Side-chain preferences of a minibinder against a SnoaL-like domain-containing protein

The surface that the binder covers on its target, a SnoaL-like domain-containing protein from the Terrabacteria group, is assembled from helices, strands and loops. The helices contribute tryptophan and tyrosine, the strands add more tyrosines and a glutamate, and the loops carry many acidic and small polar residues along with some arginine. The binder is an 84-residue minibinder that meets this surface mainly through its second helix and the loop leading into it.

Target sequence: MDRSSAQQWLDRYVASWLSYDPDAIGALFSDDVAYRYHAYDEPVVGRDAVVASWVADGGQDGTSTRDAPGTYEASYAPLAVDGDVVVAQGTTTYRRRPDGPVHQVYDNCFVMRFDAEGRCREFTEFYVLRPG

Starting binder sequence: MKAETFGNNVLFDYEGHRYALVKEGNRYLLYRMADPNASLADALRSLRLPKAPASHRHARRILDEYGIQFDPRRGKFVRVEALR

This is the structural model for those sequences.
Amino acid sequence: MDRSSAQQWLDRYVASWLSYDPDAIGALFSDDVAYRYHAYDEPVVGRDAVVASWVADGGQDGTSTRDAPGTYEASYAPLAVDGDVVVAQGTTTYRRRPDGPVHQVYDNCFVMRFDAEGRCREFTEFYVLRPG
Amino acid sequence: MKAETFGNNVLFDYEGHRYALVKEGNRYLLYRMADPNASLADALRSLRLPKAPASHRHARRILDEYGIQFDPRRGKFVRVEALR
């Protein structure tokens, strides 16, 4: 990995999240990926399980089970690249409604490892919700 | 009500509805209760019904809004009231 390919991968991460396209999300990861939403978690293991944890398709009676379109935006960039390891930083901003005020801002740090095909095989999220 | 924790459940009210956010393994499930005034025991019984999976990021936002975190060693949600 270099900074350019790491940035391209991070842009695909954000784009796949904005689309919620399960094929796009799955293409980010190796088939044996280990994904941690918190450093202390047991990982979500395997591409299909990671996709399921993101997409969560199937809300009931109009209940939203995922973030609504236009209510979130993210910007991530590589802080460090060392061989197959990438550390990224950035922010995620949420609103309750697309035209509403900012509701939550997260400062994010991702620690990632990539395989030889440029797919992520280990992903760990660190994040802090800004006080508010 | 703000939010109440019980084991692997968080109960909260939002816009006139009572919801349960449930953690089962590495999955989060969201359930809107038919009775907005259901007791905790009634609510927990109804959680055996099919529930909609929630994305981890959506679950994160709910939990962080109420200052709640899952303790994997105890297998239950706990309040993180010391954090600001």

Every statement about binding here derives from a prediction of the interface, so structures and outcomes alike are computed rather than measured. Each variant is made from, and compared with, the best design so far, called the parent sequence.

The first variant, R32H, alters an arginine on the binder's fourth strand that hydrogen bonds to the backbone of target D61. Its predicted affinity for the target is lower than that of the parent sequence, and R32 stays. The variant cannot be placed reliably on the target, but histidine may simply be too short to reach the same backbone.

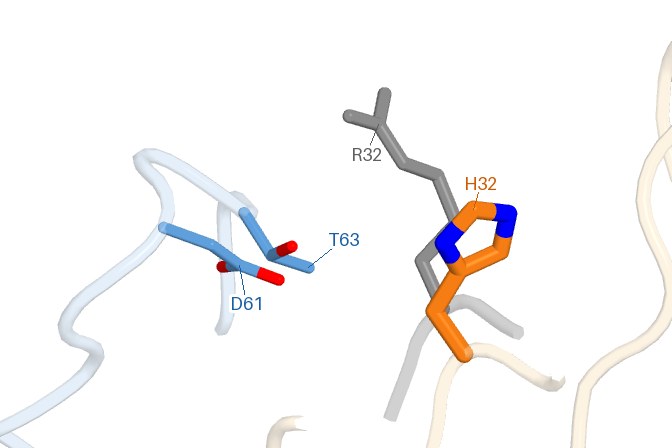
R32H beside target D61 and T63, with the old side chain in gray, the new one in orange and target residues in blue. The close-ups each come from a single predicted structure, whose polar contacts are dashed; the description keeps to bonds found in a majority of the models.

R61E reverses a charge on the binder's second helix, where the arginine forms a salt bridge with target D67, lies against target Y94 and hydrogen bonds to target Q104. Predicted affinity goes down, and the edit is dropped. No dependable structure results, although a glutamate here would plausibly repel the aspartate that arginine attracts.

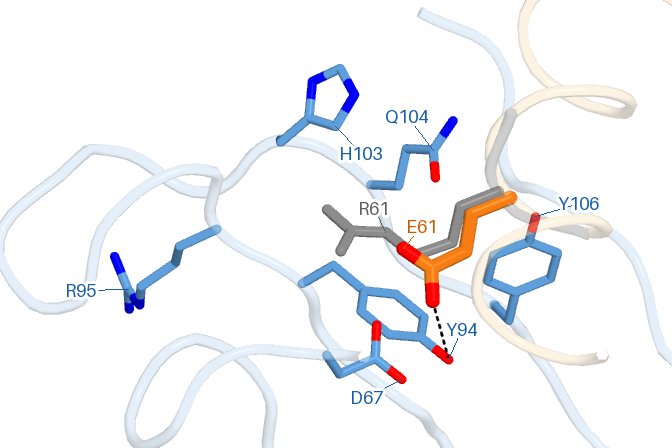
R61E with target D67, Y94, Q104 and Y106.

A52L, P53K, R57E and R61M are applied together. Binder loop residues A52 and P53 rest against target G59 and A56, respectively, and binder R61 pairs with target D67. Binder R57 hydrogen bonds to target Y13 and Y35, lies against target W17 and W54, and pairs with target E125. The combination likely disfavors complex formation strongly and is set aside. Its binding geometry is uncertain; losing both salt bridges is a reasonable explanation, but no single edit can be blamed.

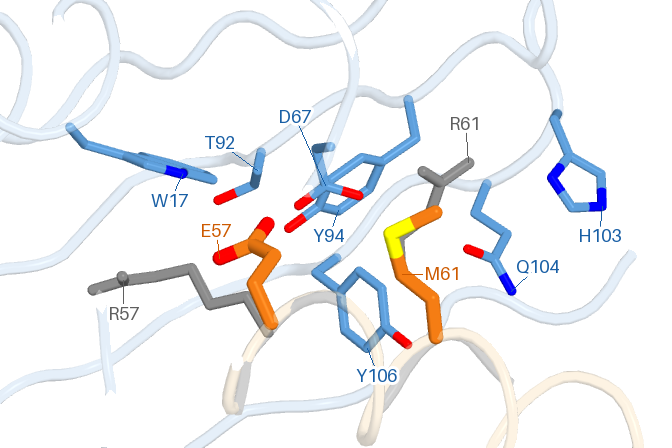
R57E and R61M, laid onto the parent's pose, near target W17, D67 and Y94.

R57F replaces the binder arginine that touches target Y13, Y35, W17, W54 and E125 with an uncharged ring. If the binder takes on this edit, its engagement with the target will likely be enhanced, and the variant becomes the parent sequence. Binder F57 sits against target W17, Y37 and W54, suggesting that aromatic packing can more than repay the lost polar bonds in this background. Elsewhere, binder S55 gains a hydrogen bond to the backbone of target W54, while binder R61 loses its bond to target Q104.

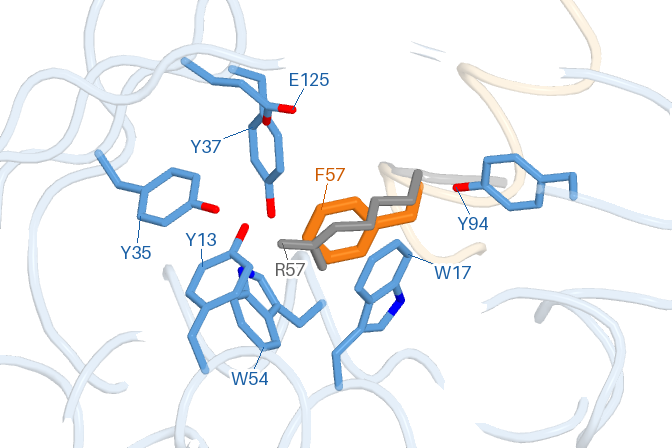
R57F among target Y13, W17, Y35, Y37, W54 and E125.

R61Q puts a neutral amide in place of the binder arginine that still pairs with target D67 and touches target Y94. This variant's modelled affinity appears far lower than the parent's, so R61 is retained. There is no trustworthy pose to inspect. Since glutamine introduces no repelling charge, the result suggests that arginine's own charge and reach matter here.

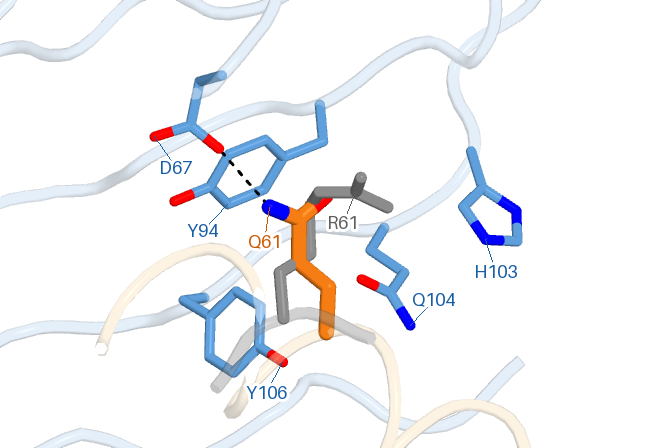
R61Q with target D67, Y94, Q104 and Y106.

A52S adds a hydroxyl to a binder loop alanine that now only grazes target D57 and T65. Predicted affinity falls, and alanine is kept. The serine makes similarly faint contact, with target G59 and T65, so the contacts do not explain the loss.

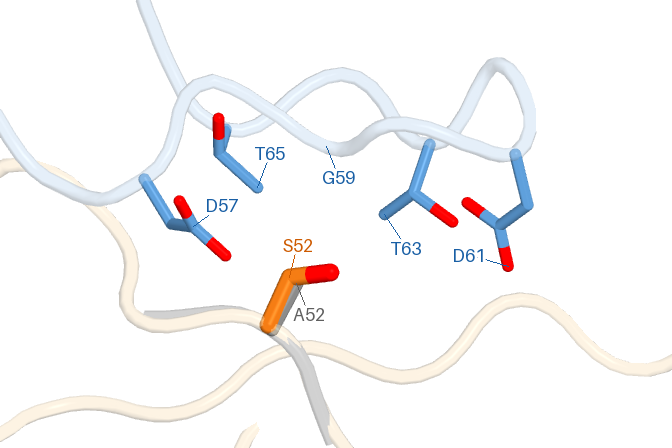
A52S near target D57, G59 and T65.

Another variant combines R32W, H58E, R60Y and D64Y. In the parent, binder R32 bonds to the backbone of target D61, and binder H58 lies along the target loop from S64 to D67. Binder R60 pairs with target E125 and touches target Y127, while binder D64 hydrogen bonds to target Y106. These edits are predicted to disfavor complex formation heavily, and none is kept. The complex is not modelled reliably. An acid near target D67, a lost salt bridge and added bulk could all contribute.

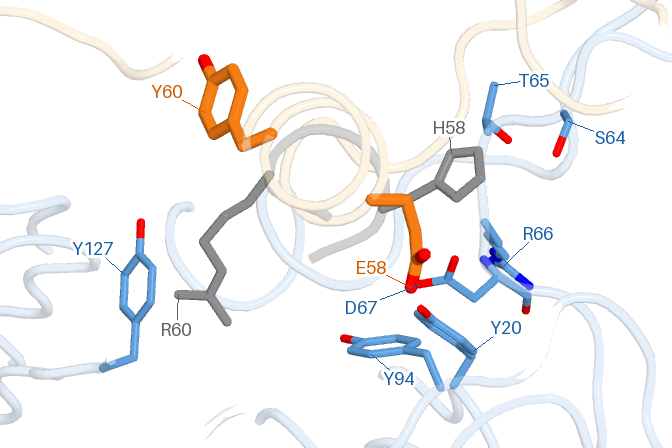
R60Y and H58E, laid onto the parent's pose, near target S64, T65, R66, D67 and Y127.

R60K retains the positive charge of the binder residue that bridges to target E125 and leans on target Y127. With this edit, engagement is expected to be severely impaired, and the parent sequence stands. Although the lysine's contacts cannot be assigned, charge alone seems insufficient. Arginine's flat guanidinium group may be needed to meet a carboxylate and an aromatic ring at once.

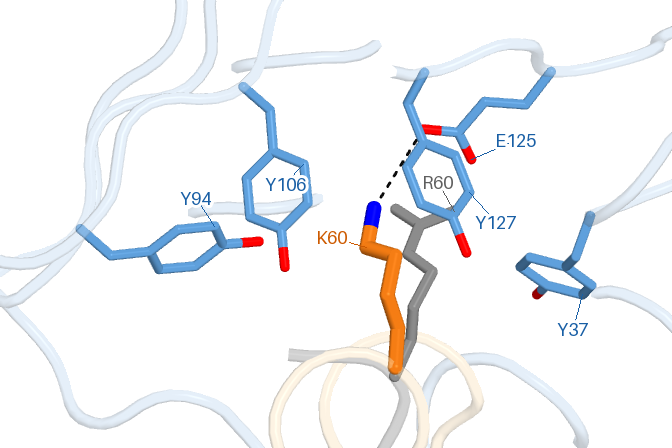
R60K with target Y106, E125 and Y127.

H56W enlarges a residue at the start of the binder's second helix, where histidine touches target Y37 and S53 and shares a backbone hydrogen bond with the latter. Computed affinity is far lower than that of the parent sequence, so H56 remains. No clear binding arrangement emerges, but the larger indole may be harder to accommodate without disturbing neighbouring contacts.

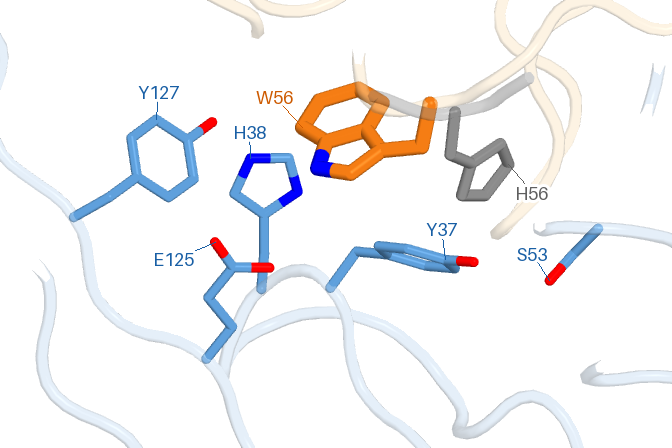
H56W beside target Y37, H38 and S53.

E65K reverses the charge of a binder helix glutamate that forms a salt bridge with target R96. Predicted affinity drops sharply, and the edit is discarded. The variant's placement is uncertain, but the likely cause is that an attractive pair has become a repulsive one: this patch is basic, even though much of the site is acidic.

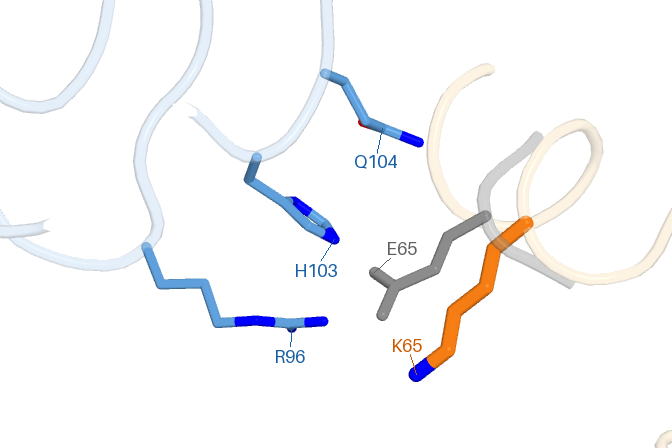
E65K near target R96, H103 and Q104.

S55N alters the binder loop just before the second helix, where serine hydrogen bonds to the backbone of target W54 and makes a main-chain bond with target T65. The edit is predicted to favor complex formation strongly and enters the parent sequence. Binder N55 hydrogen bonds to target Y20 and to the backbones of target W54 and A56, and rests against target R66. Its longer amide, both donor and acceptor, probably links groups that a hydroxyl cannot span. Binder K23 also gains a salt bridge with target D41, while binder H56 loses contact with target S53.

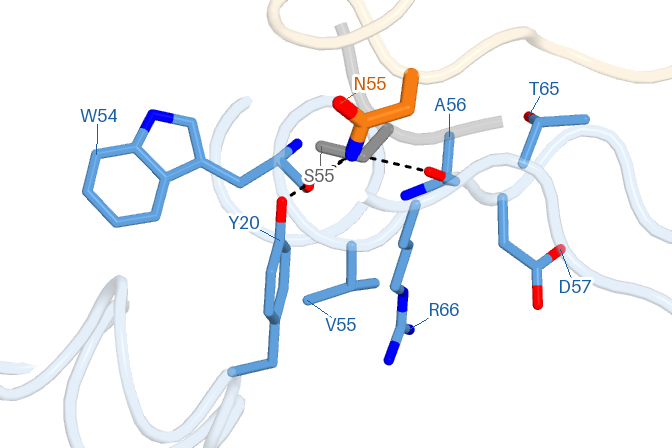
S55N among target Y20, W54, A56, T65 and R66.

Y31R, F57R, H58F and A82D arrive as a group. Binder Y31 only brushes target Q60, and binder A82 has no lasting contact with the target. Binder F57 sits against target W17, Y37 and W54, while binder H58 touches target T65 and D67 and bonds to the former's backbone. If the binder takes on all four, its predicted engagement is enhanced, and all are carried forward.

In this variant, binder R57 hydrogen bonds to target Y13 and lies against target W17, binder F58 rests on target T65, and binder R31 and D82 make no stable contact. Binder Y28 also trades packing against target H38 for a hydrogen bond. The gain cannot be assigned to one edit. In particular, phenylalanine was favored when position 57 changed alone, so arginine may either suit the new background or be offset by the other edits.

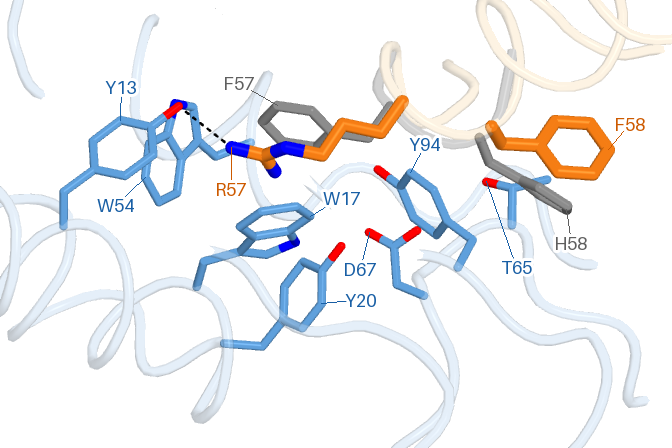
F57R and H58F with target Y13, W17, W54, T65 and D67.

Y28E removes the ring on the binder's fourth strand whose hydrogen bond goes to target H38. The variant's computed affinity appears far below the parent's, and Y28 is kept. Without a reliable structure the reason is tentative, but glutamate has neither tyrosine's reach nor its aromatic face, and it brings negative charge toward an acidic target loop.

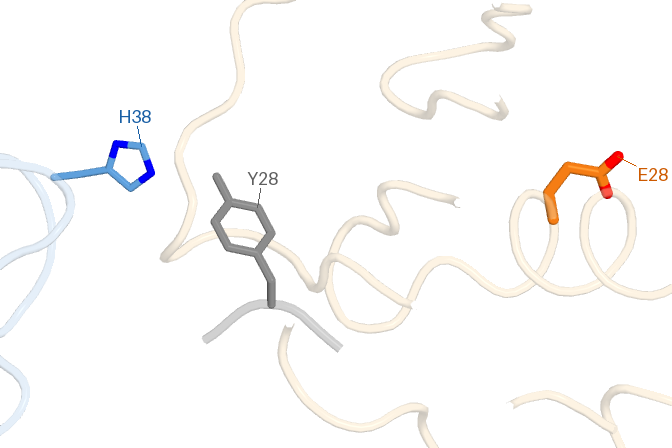
Y28E, laid onto the parent's pose, beside target H38.

On the same binder strand, L30F enlarges a leucine that lightly touches target G58 and T65. Predicted affinity stays about the same, and the parent sequence keeps L30. The phenylalanine settles against target G58, Q60, T63 and T65, but hydrogen bonds are lost between binder R32 and the backbone of target Q60, and between binder N55 and target Y20. These gains and losses may cancel.

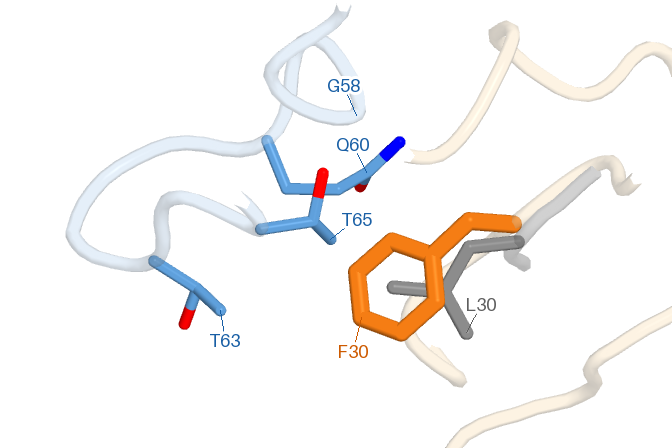
L30F with target G58, Q60, T63 and T65.

K23E reverses the charge of the lysine on the binder's third strand that pairs with target D41. The edit likely disfavors complex formation and is not adopted. Binder E23 now lies close to that aspartate, and the hydrogen bonds from binder Y28 to target H38 and from binder R32 to target Q60 disappear. Repulsion between the acids probably loosens this side of the interface.

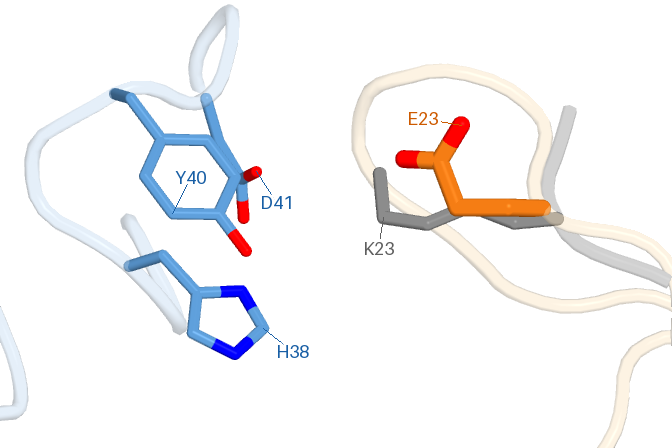
K23E near target H38, Y40 and D41.

P50N, A52Y, H56W and R61Y span the binder's loop and helix. Binder P50 has no persistent target contact, binder A52 skims target G58, and binder H56 touches target Y37. Binder R61 pairs with target D67 and lies against target Y94, Q104 and Y106. With these edits, engagement is expected to be greatly impaired, and the parent sequence is unchanged. Binder N50 and Y52 find no steady partner, while binder W56 touches target Y37 and makes a backbone bond with target S53. Binder Y61 hydrogen bonds to target R96, leaving the salt bridge with target D67 broken. That loss would fit the other substitutions at position 61, but H56W is also unfavorable alone, and their shares cannot be separated.

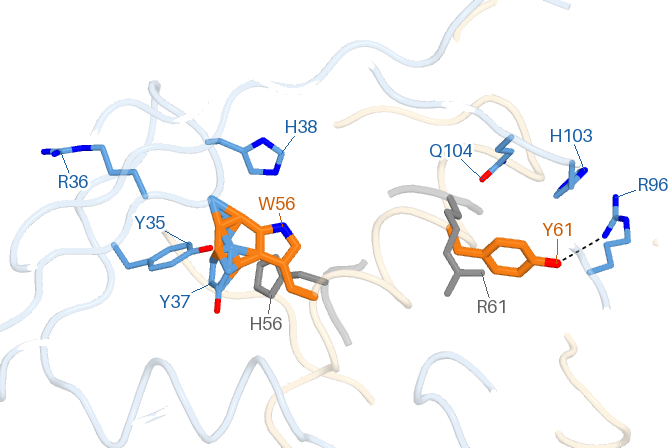
R61Y and H56W with target Y37, H38, R96 and Q104.

The best design overall is therefore the starting sequence with Y31R, S55N, H58F and A82D, position 57 having returned to arginine. It is predicted to bind far better than the start, and its interface is modelled with confidence.

Final binder sequence: MKAETFGNNVLFDYEGHRYALVKEGNRYLLRRMADPNASLADALRSLRLPKAPANHRFARRILDEYGIQFDPRRGKFVRVEDLR

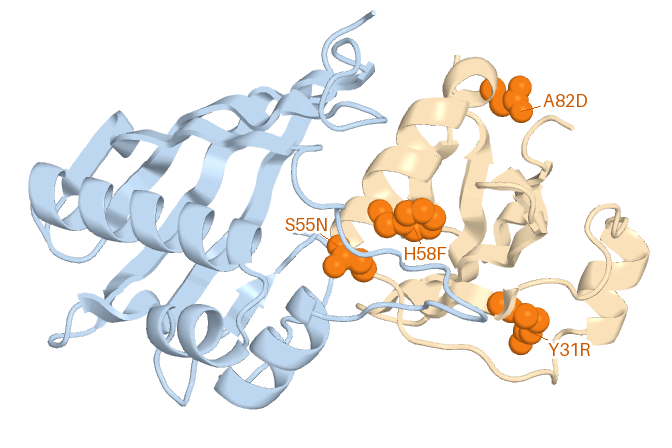
The whole final complex, with the target in pale blue, the binder in pale orange and the side chains that differ from the start as orange spheres.

Against this target, the predictions favor a binder helix whose charges match their local partners: arginine at 60 for target E125 and Y127, arginine at 61 for target D67 and the nearby tyrosines, and glutamate at 65 for target R96. Binder D64 bonds to target Y106, though its contribution is never isolated. Just before the helix, asparagine at binder position 55 gives the clearest predicted gain, probably through hydrogen bonds to target Y20 and the nearby backbone. Binder position 56 prefers histidine to tryptophan, and position 57 accepts phenylalanine or, in a suitable background, arginine against target W17. Phenylalanine at binder position 58 is supported only as part of a group.

On the binder's strands, the predictions favor lysine at 23 opposite target D41, tyrosine at 28 beside target H38, and arginine at 32 reaching target Q60 and D61. Extra bulk at binder position 30 brings no clear benefit, and alanine is preferred to serine at loop position 52. The changes to avoid are reversing or removing the charges at binder positions 23, 61 and 65, putting an acid at 28, and assuming that lysine can stand in for arginine at 60.